The target is a DUF3253 domain-containing protein, possibly a single domain of it: MIRHLLAQRRPEQSICPSEVARALSDDAAVWRSLMPQVRTVAAAAAGRGLVRITQQGRTVDPATARGPIRLMRGPHFD

The starting binder is a nanobody (VHH): QVQLQESGGGLVQAGGSLRLSCAASGSIDDDTVVGWYRQAPGKQREFVAISWATLTGYAGSVKGRFTISRDNAKNTVYLQMNSLEPEDTAVYYCNVRRDGRTYWGQGTQVTVSA

Structure prediction before any mutation:
């Protein structure tokens, strides 16, 4: 899912976790409830280098980052 | 193309259990989004459950009673339905999302008698 969404963008572009959740469900109550787990899946993907998790254009550690994050292609995206 | 075949539906008394299966013709992996939906006569199709990697989600009406699971080695998705109620009566559909495409099964009827 995350790889597919990022592949539709230019390599320098980012997406937010809510774009991932909305792609999983178009029901607002459902996709909002999925947000914590989307963040967990994204963190695991970052650990594998599939994505980078960023804030204000800077790569951050998902375990310590607070506030809104963005997802970008990682060094092992391909 | 992914082809999906649901099975395990039938008639069950209220309070009973059923396990639905969905066999996929292509491989499924953790990046593949799988889900269950249902449609009762005269109603809109509604979300039941979704699975993606470690993520699972449920409709509020089934949370705590239904469990989605998957066996990627067998290319099969399951829905364990416990504590069934007459309101759970519907045709249940398997759904798979892969490579930007969405695939649906033909459906399996579940009927819960009072």
């Amino acid at each position: 899912m995350i790889r597919h969404l990022l592949a539709q963008r230019r390599p320098e572009q980012s997406i937010c976790p809510s774009e991932v959740a909305r792609a999983l469900s178009d029901d607002a109550a459902v996709w909002r409830s999925l947000m914590p787990q989307v963040r967990t899946v994204a963190a695991a993907a970052a650990g594998r280098g599939l994505v980078r998790i960023t804030q204000q254009g800077r790569t951050v550690d998902p375990a310590t980052a607070r506030g809104p994050i963005r997802l970008m292609r990682g060094p092992h995206f391909d | 193309q992914v082809q999906l075949q649901e099975s395990g539906g039938g008639l069950v008394q209220a309070g009973g259990s059923l396990r639905l299966s969905c066999a996929a013709s292509g491989s499924i992996d953790d990046d593949t989004v799988v889900g269950w939906y249902r449609q009762a006569p005269g109603k809109q199709r509604e979300f039941v459950a979704i699975s993606w990697a470690t993520l699972t989600g449920y409709a509020g009406s089934v949370k705590g009673r239904f469990t989605i699971s998957r066996d990627n080695a067998k290319n099969t998705v399951y829905l364990q339905m416990n504590s069934l109620e007459p309101e759970d009566t519907a045709v249940y559909y398997c759904n798979v999302r892969r490579d930007g495409r969405t695939y649906w099964g033909q459906g399996t009827q579940v009927t819960v008698s009072a």

Residues are numbered sequentially along each chain, not by an antibody scheme. All structures and binding effects here are computed, and none has been measured.

The site is mostly helical. Target Ile2, Val20, Leu24, Leu34, Val38 and Val41 form a hydrophobic surface, with Met1 and Gln37 alongside. The nanobody covers it with Ile50, Trp52, Ala53 and Leu55 of CDR2 and Val33 of CDR1, while framework Phe47 rests against target Val30. Hydrogen bonds link binder Asp31 to target Met1, binder Thr56 to target Gln37, and binder Arg97 in CDR3 to the backbone of target Ala23 and Leu24.

Each design is made from, and compared with, the best one so far, called the template.

## Design 1

D31N+G57S+G100K is predicted to be severely damaging. In the template, Asp31 hydrogen-bonds to the backbone of target Met1, while Gly57 in CDR2 and Gly100 in CDR3 only graze target Leu34 and His4. The variant has no reliable pose. It removes a negative charge and adds side chains where there were none, but these effects cannot be separated.

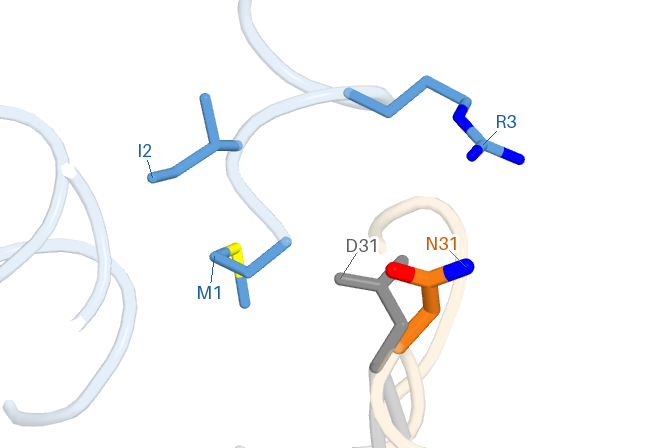
D31N near target Met1, Ile2 and Arg3, laid onto the template's pose, with the old side chain gray, the new one orange and target residues blue. Throughout, dashed lines are the polar contacts of just the one model drawn; the text goes by what most predictions agree on, which may be fewer bonds.

## Design 2

D31W+I50M+L55V is predicted to diminish binding sharply, and no dependable complex emerges. Binder Ile50 and Leu55 both lie against target Leu24 in the template, with Leu55 also reaching target Leu34, Gln37 and Val38. Methionine and valine stay hydrophobic but change shape, while tryptophan replaces a small hydrogen-bonding residue. Any of the three could be responsible.

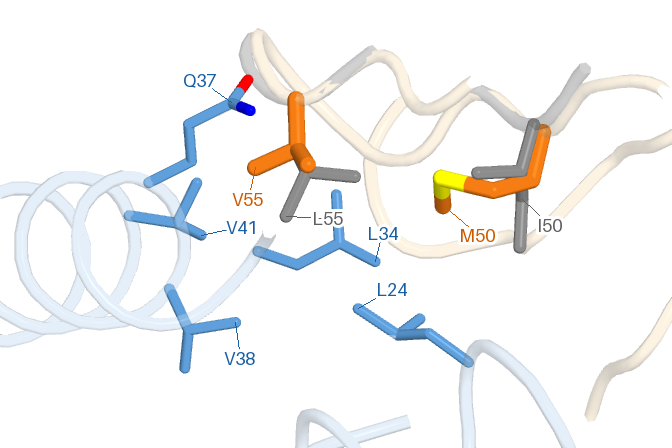
L55V and I50M with target Leu24, Leu34, Gln37, Val38 and Val41.

## Design 3

I50R is predicted to be highly damaging. The isoleucine's contact with target Leu24 gives way to an uncertain pose. Arginine is long and charged, so it probably suffers from lack of room, from being shielded from water beside a leucine, or both.

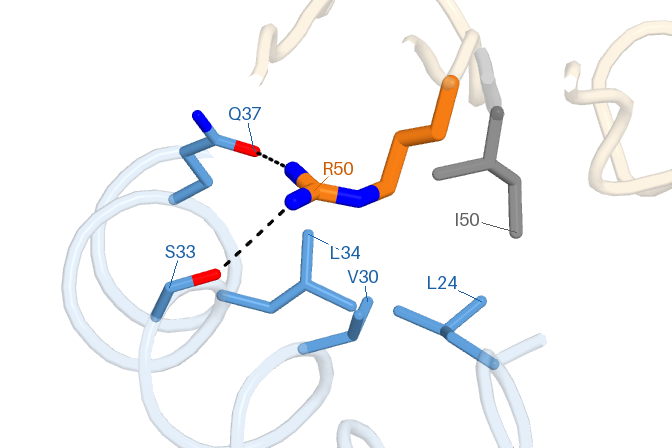
I50R among target Leu24, Val30, Leu34 and Gln37.

## Design 4

L55I+R97S is predicted to diminish binding. The nanobody settles in a different pose, where Ile55 meets target Gln37 and Thr40 but loses Leu24, Leu34 and Val38. Binder Ser97 lies against target Ser25 and lacks the arginine's backbone hydrogen bonds. Both hydrophobic and polar contacts are lost, so neither edit can be singled out.

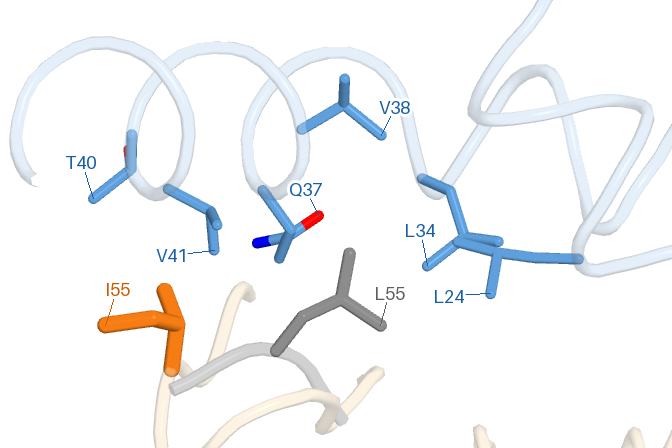
L55I with target Leu24, Leu34, Gln37, Val38 and Thr40.

## Design 5

I50V+T56R is predicted to boost binding, and this design becomes the template. The smaller Val50 only brushes target Leu24 and Leu34, Arg56 keeps the backbone hydrogen bond to target Gln37, and binder Phe47 gains contact with target Ser25. Trimming position 50 may let the surfaces settle together, though the contacts do not show which edit matters.

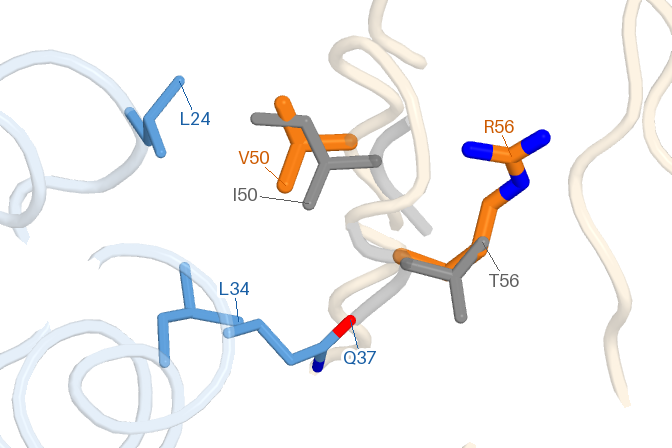
T56R and I50V beside target Leu24, Leu34 and Gln37.

## Design 6

With W52I+L55Q+R97W, the predicted effect is severely damaging, and the nanobody cannot be placed with confidence. The template's Trp52 spans target Met1, Ile2, Val20, Leu24 and Val41, a breadth that isoleucine is unlikely to match. Gln55 brings a polar amide to a largely hydrophobic patch, and Trp97 replaces the arginine that bonds to target Ala23. Each is a plausible cost.

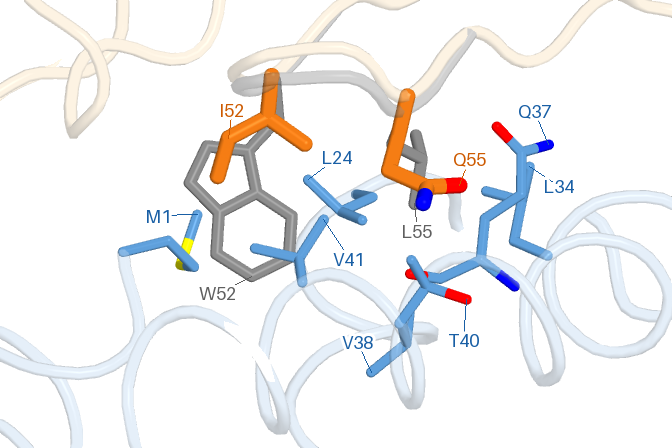
W52I and L55Q laid onto the template's pose, near target Met1, Leu24, Leu34, Val38 and Val41.

## Design 7

V50Y+W52Y is predicted to diminish binding greatly. No trustworthy pose is found. One edit puts a large ring where valine sat near target Leu24 and Leu34, and the other shrinks the aromatic group over the hydrophobic surface. Crowding or lost coverage could each account for the result.

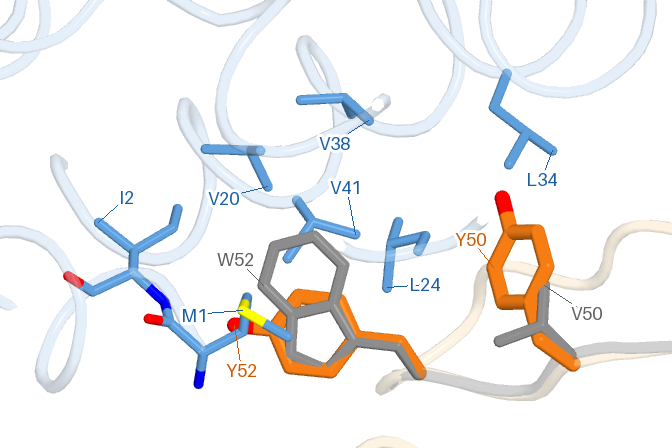
W52Y and V50Y laid onto the template's pose, near target Met1, Ile2, Leu24, Leu34 and Val41.

## Design 8

V33S+T54H+L55I is predicted to be damaging. Binder Ser33 keeps target Met1 but loses Leu24, and His54 in CDR2 only skims target Gln37. Ile55 trades target Leu24 for Val41, and binder Arg56 loses its hydrogen bond to Gln37. Binder Trp52 picks up target Val38, and Arg97 picks up target Met1 and His4, but these gains apparently do not make up for the losses.

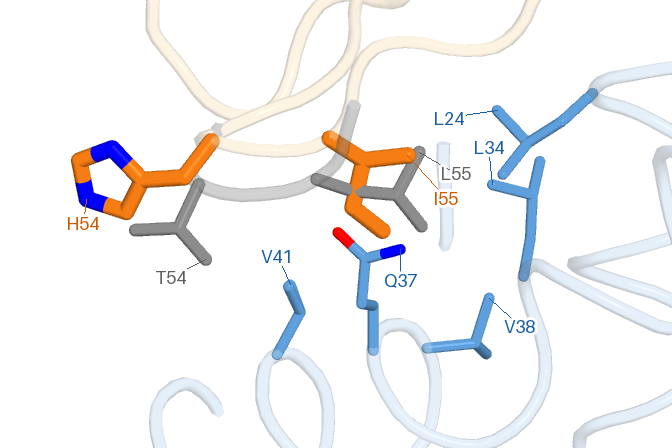
L55I and T54H with target Leu24, Leu34, Gln37, Val38 and Val41.

## Design 9

D31F is predicted to diminish binding. The phenylalanine lies against target Val41, Ala44, Ala45 and Arg48, and the hydrogen bonds to target Met1 disappear, including the one between the two backbones. Here, new nonpolar contact seems a poor exchange for a polar attachment.

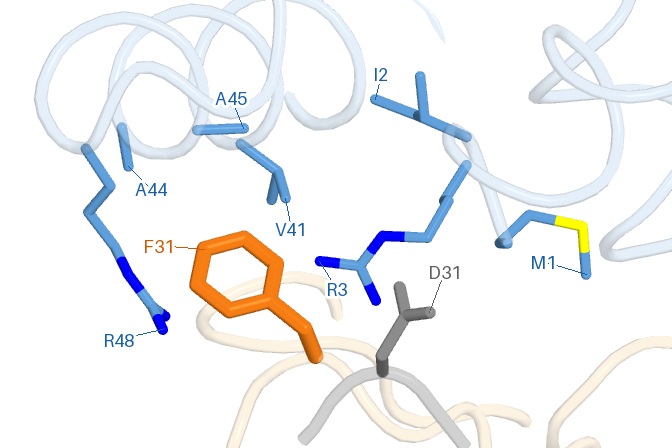
D31F with target Met1, Val41, Ala44, Ala45 and Arg48.

## Design 10

L55Y+Y58L is predicted to be strongly damaging and leaves the pose unresolved. In the template, Leu55 fits among target Leu24, Leu34, Gln37 and Val38, whereas Tyr58 in CDR2 merely grazes target Val30. A rigid ring may be too large for the leucine's place, although a cost from losing Tyr58 cannot be excluded.

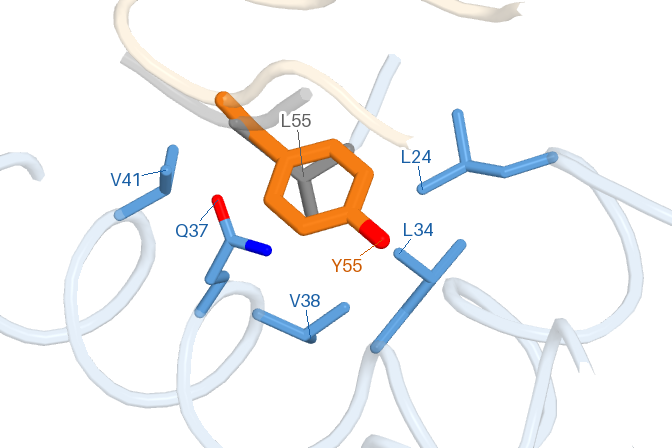
L55Y laid onto the template's pose, near target Leu24, Leu34, Gln37 and Val38.

## Design 11

D31W+T54V+R97Y is predicted to diminish binding steeply. Like phenylalanine before it, Trp31 meets target Val41, Ala45 and Arg48 and gives up the bonds to Met1. Binder Tyr97 touches Met1 but drops the hydrogen bond to target Ala23, while Val54 remains peripheral. Losing both polar attachments to the target's backbone may explain the size of the fall.

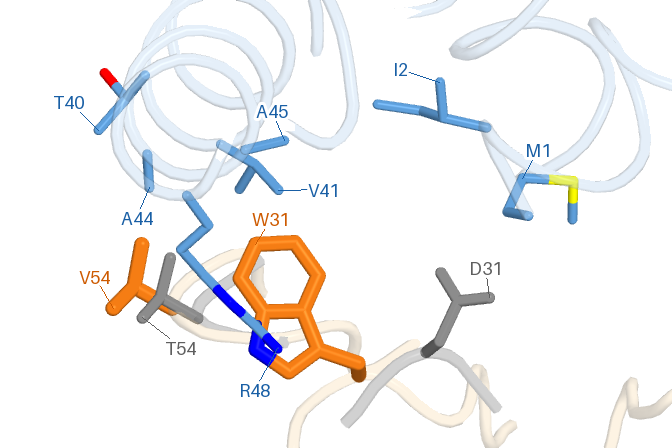
D31W and T54V with target Met1, Thr40, Val41, Ala45 and Arg48.

## Design 12

G57S is predicted to be severely damaging. The serine makes only faint contact with target Leu34 and Gln37, yet its effects spread. Binder Phe47, Ala53 and Leu55 lose target Ser25, Val41 and Leu24, respectively, while binder Val50 gains Leu34 and Arg97 gains Leu24 and Ser25.

Glycine may allow a close approach or a backbone shape that serine cannot, so a residue with little contact can still matter. This edit may also have contributed to design 1's result.

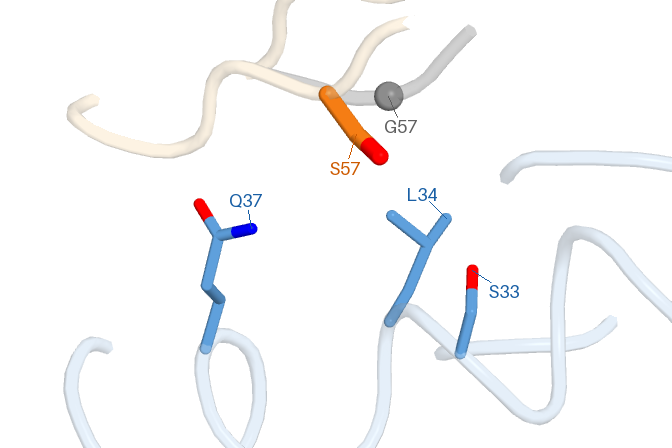
G57S beside target Ser33, Leu34 and Gln37.

## Design 13

T54S is predicted to be tolerated, with about the same result as the template, which stays in place. Both side chains lightly touch target Gln37 and Val41, and serine also skims Thr40. The threonine's methyl group appears to add little at this edge.

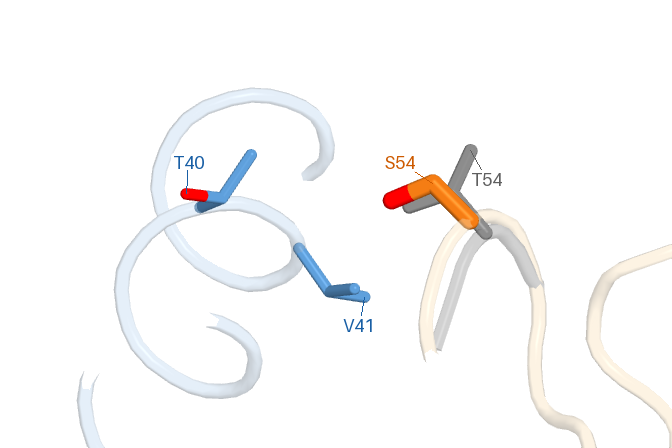
T54S near target Thr40 and Val41.

## Design 14

For D31I, the prediction is diminished binding. Isoleucine stays near target Met1 but scarcely meets it, and the hydrogen bonds are gone. Aliphatic and aromatic replacements have now both lost these bonds, suggesting that a polar side chain helps hold this part of CDR1 against the target's backbone.

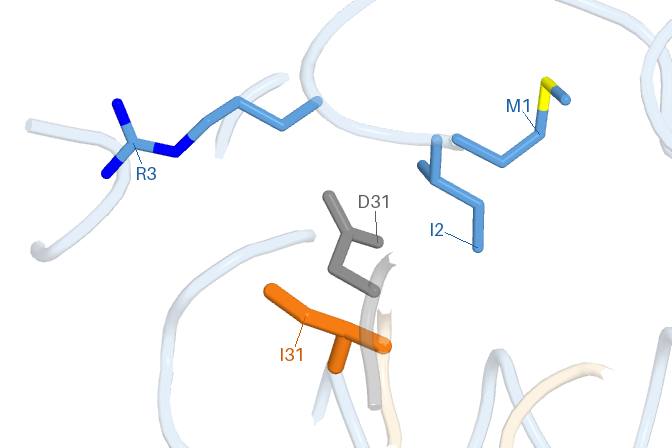
D31I beside target Met1, Ile2 and Arg3.

## Design 15

R56I is predicted to leave binding essentially unchanged, and the template keeps its arginine. The hydrogen bond to target Gln37 survives, as it comes from the binder's backbone. Arginine's charge thus seems dispensable, which hints, without proving it, that Val50 supplied the gain in design 5.

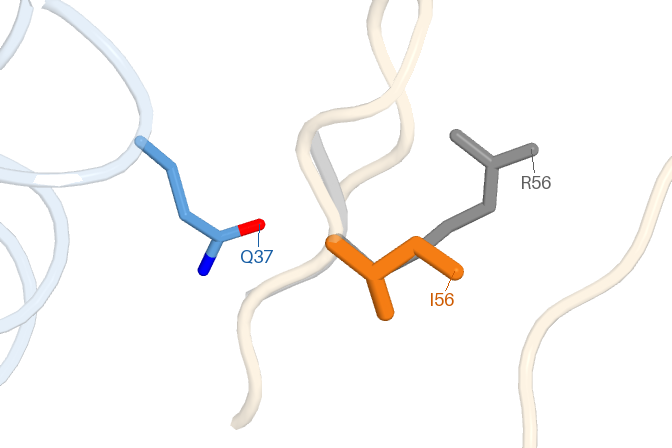
R56I next to target Gln37.

## Design 16

W52N+L55Y+R97D is predicted to be profoundly damaging, and no convincing complex forms. Asn52 replaces a broad hydrophobic ring with a small amide, and Tyr55 adds bulk near target Leu34 and Val38. Asp97 reverses a charge and cannot donate the arginine's hydrogen bond to target Ala23. Their separate contributions are unknown.

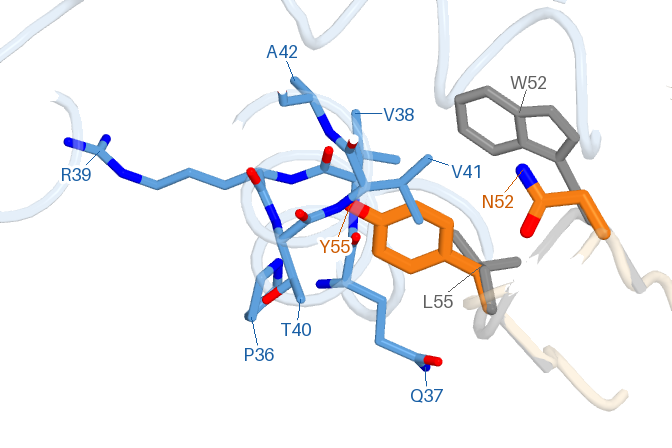
W52N and L55Y laid onto the template's pose, near target Gln37, Val38, Thr40 and Val41.

## Design 17

W52F+R56N+G100L is predicted to diminish binding. Phe52 keeps target Met1, Ile2, Leu24 and Val41 but no longer reaches Val20. Binder Asn56 retains the backbone bond to target Gln37, and Leu100 adds contact with target His4. The smaller ring may give up coverage without compensation, but either of the other edits could also carry a cost.

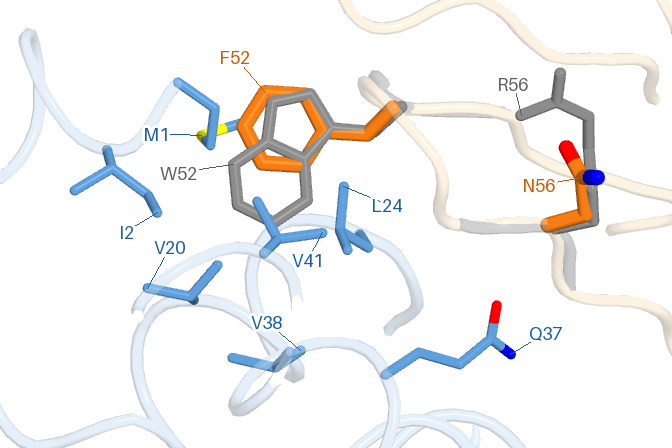
W52F and R56N with target Met1, Ile2, Val20, Leu24, Gln37 and Val41.

## Design 18

W52Y is predicted to be advantageous and gives a new template. Tyrosine covers the same target residues as phenylalanine did, also missing Val20, but it hydrogen-bonds to the backbone of target Met1 and Ile2. Its hydroxyl probably more than repays the lost contact by satisfying polar groups at the rim of the hydrophobic surface.

Design 7 differs from this one only by V50Y, so its large predicted loss can now be traced to tyrosine at position 50. An unfavorable partner can hide a useful edit.

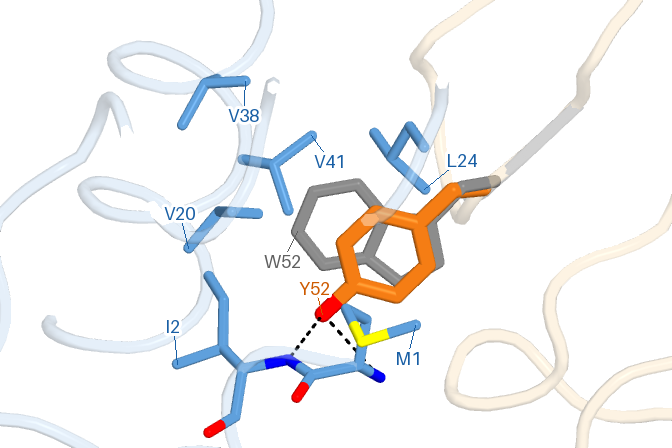
W52Y with target Met1, Ile2, Val20, Leu24, Val38 and Val41.

## Design 19

D31E+V34T+Y58Q is predicted to boost binding, and all three edits are carried forward. Glu31 keeps the backbone pairing with target Met1, hydrogen-bonds to the backbone of Met1, Ile2 and Arg3, and lies against target Arg3 and Leu50. Binder Tyr52 gives up its bond to Met1. Binder Thr34 in CDR1 has no steady target contact, and Gln58, like the tyrosine it replaces, only brushes target Val30.

Glutamate's extra methylene plausibly lets it reach the exposed backbone NH groups where the target's helix begins. That makes D31E the likeliest contributor, though it is not tested alone.

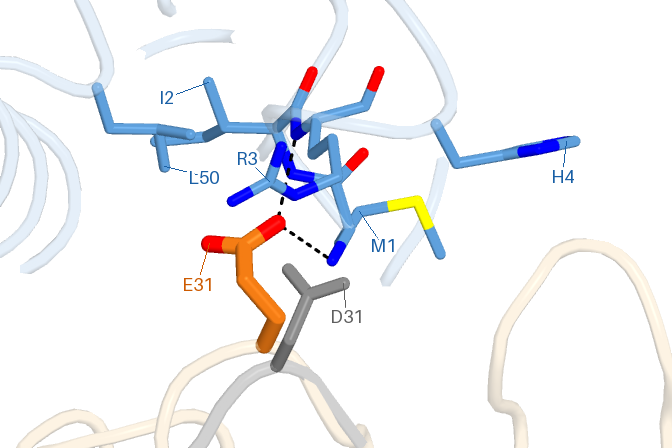
D31E with target Met1, Ile2, Arg3, His4 and Leu50.

## The resulting binder

Design 19 is the best overall: QVQLQESGGGLVQAGGSLRLSCAASGSIDDETVTGWYRQAPGKQREFVAVSYATLRGQAGSVKGRFTISRDNAKNTVYLQMNSLEPEDTAVYYCNVRRDGRTYWGQGTQVTVSA

It carries D31E+V34T+I50V+W52Y+T56R+Y58Q and is predicted to bind far better than the starting nanobody. Its modelled interface is confident and includes a salt bridge from binder Asp30 to target Arg48.

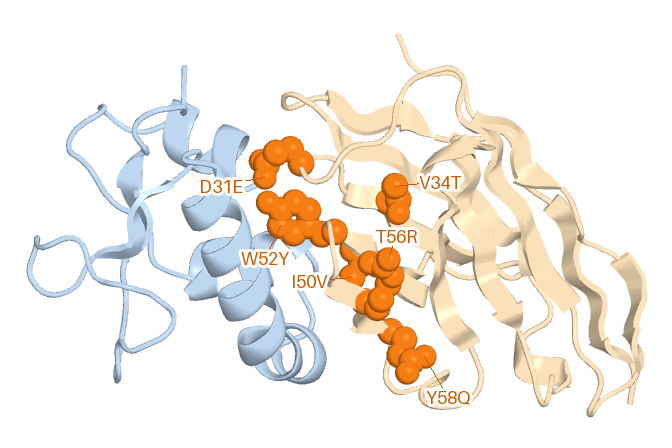
The whole final complex, with the target pale blue, the binder pale orange and side chains that differ from the start as orange spheres.

## What this target wants

The predictions favor a closely fitted hydrophobic center bordered by hydrogen bonds to the target's backbone. At binder position 52 they favor tyrosine, whose ring covers target Met1, Ile2, Leu24 and Val41 while its hydroxyl can reach the backbone. At position 31 they favor an acidic residue, with glutamate in the best design, over hydrophobic ones that abandon the bonds to Met1.

Around target Leu24, the favored fit uses a small aliphatic residue at binder position 50, supported by Val33 and Leu55, with Ala53 against target Val41. Binder Arg97 supplies a hydrogen bond to target Ala23. Every design replacing Leu55 or Arg97 is predicted to bind less well, although always alongside other edits.

The clearest things to avoid are arginine or tyrosine at binder position 50 and serine in place of Gly57. The predictions leave more freedom at position 54, which accepts threonine or serine, and at position 56, whose hydrogen bond to target Gln37 comes from the backbone.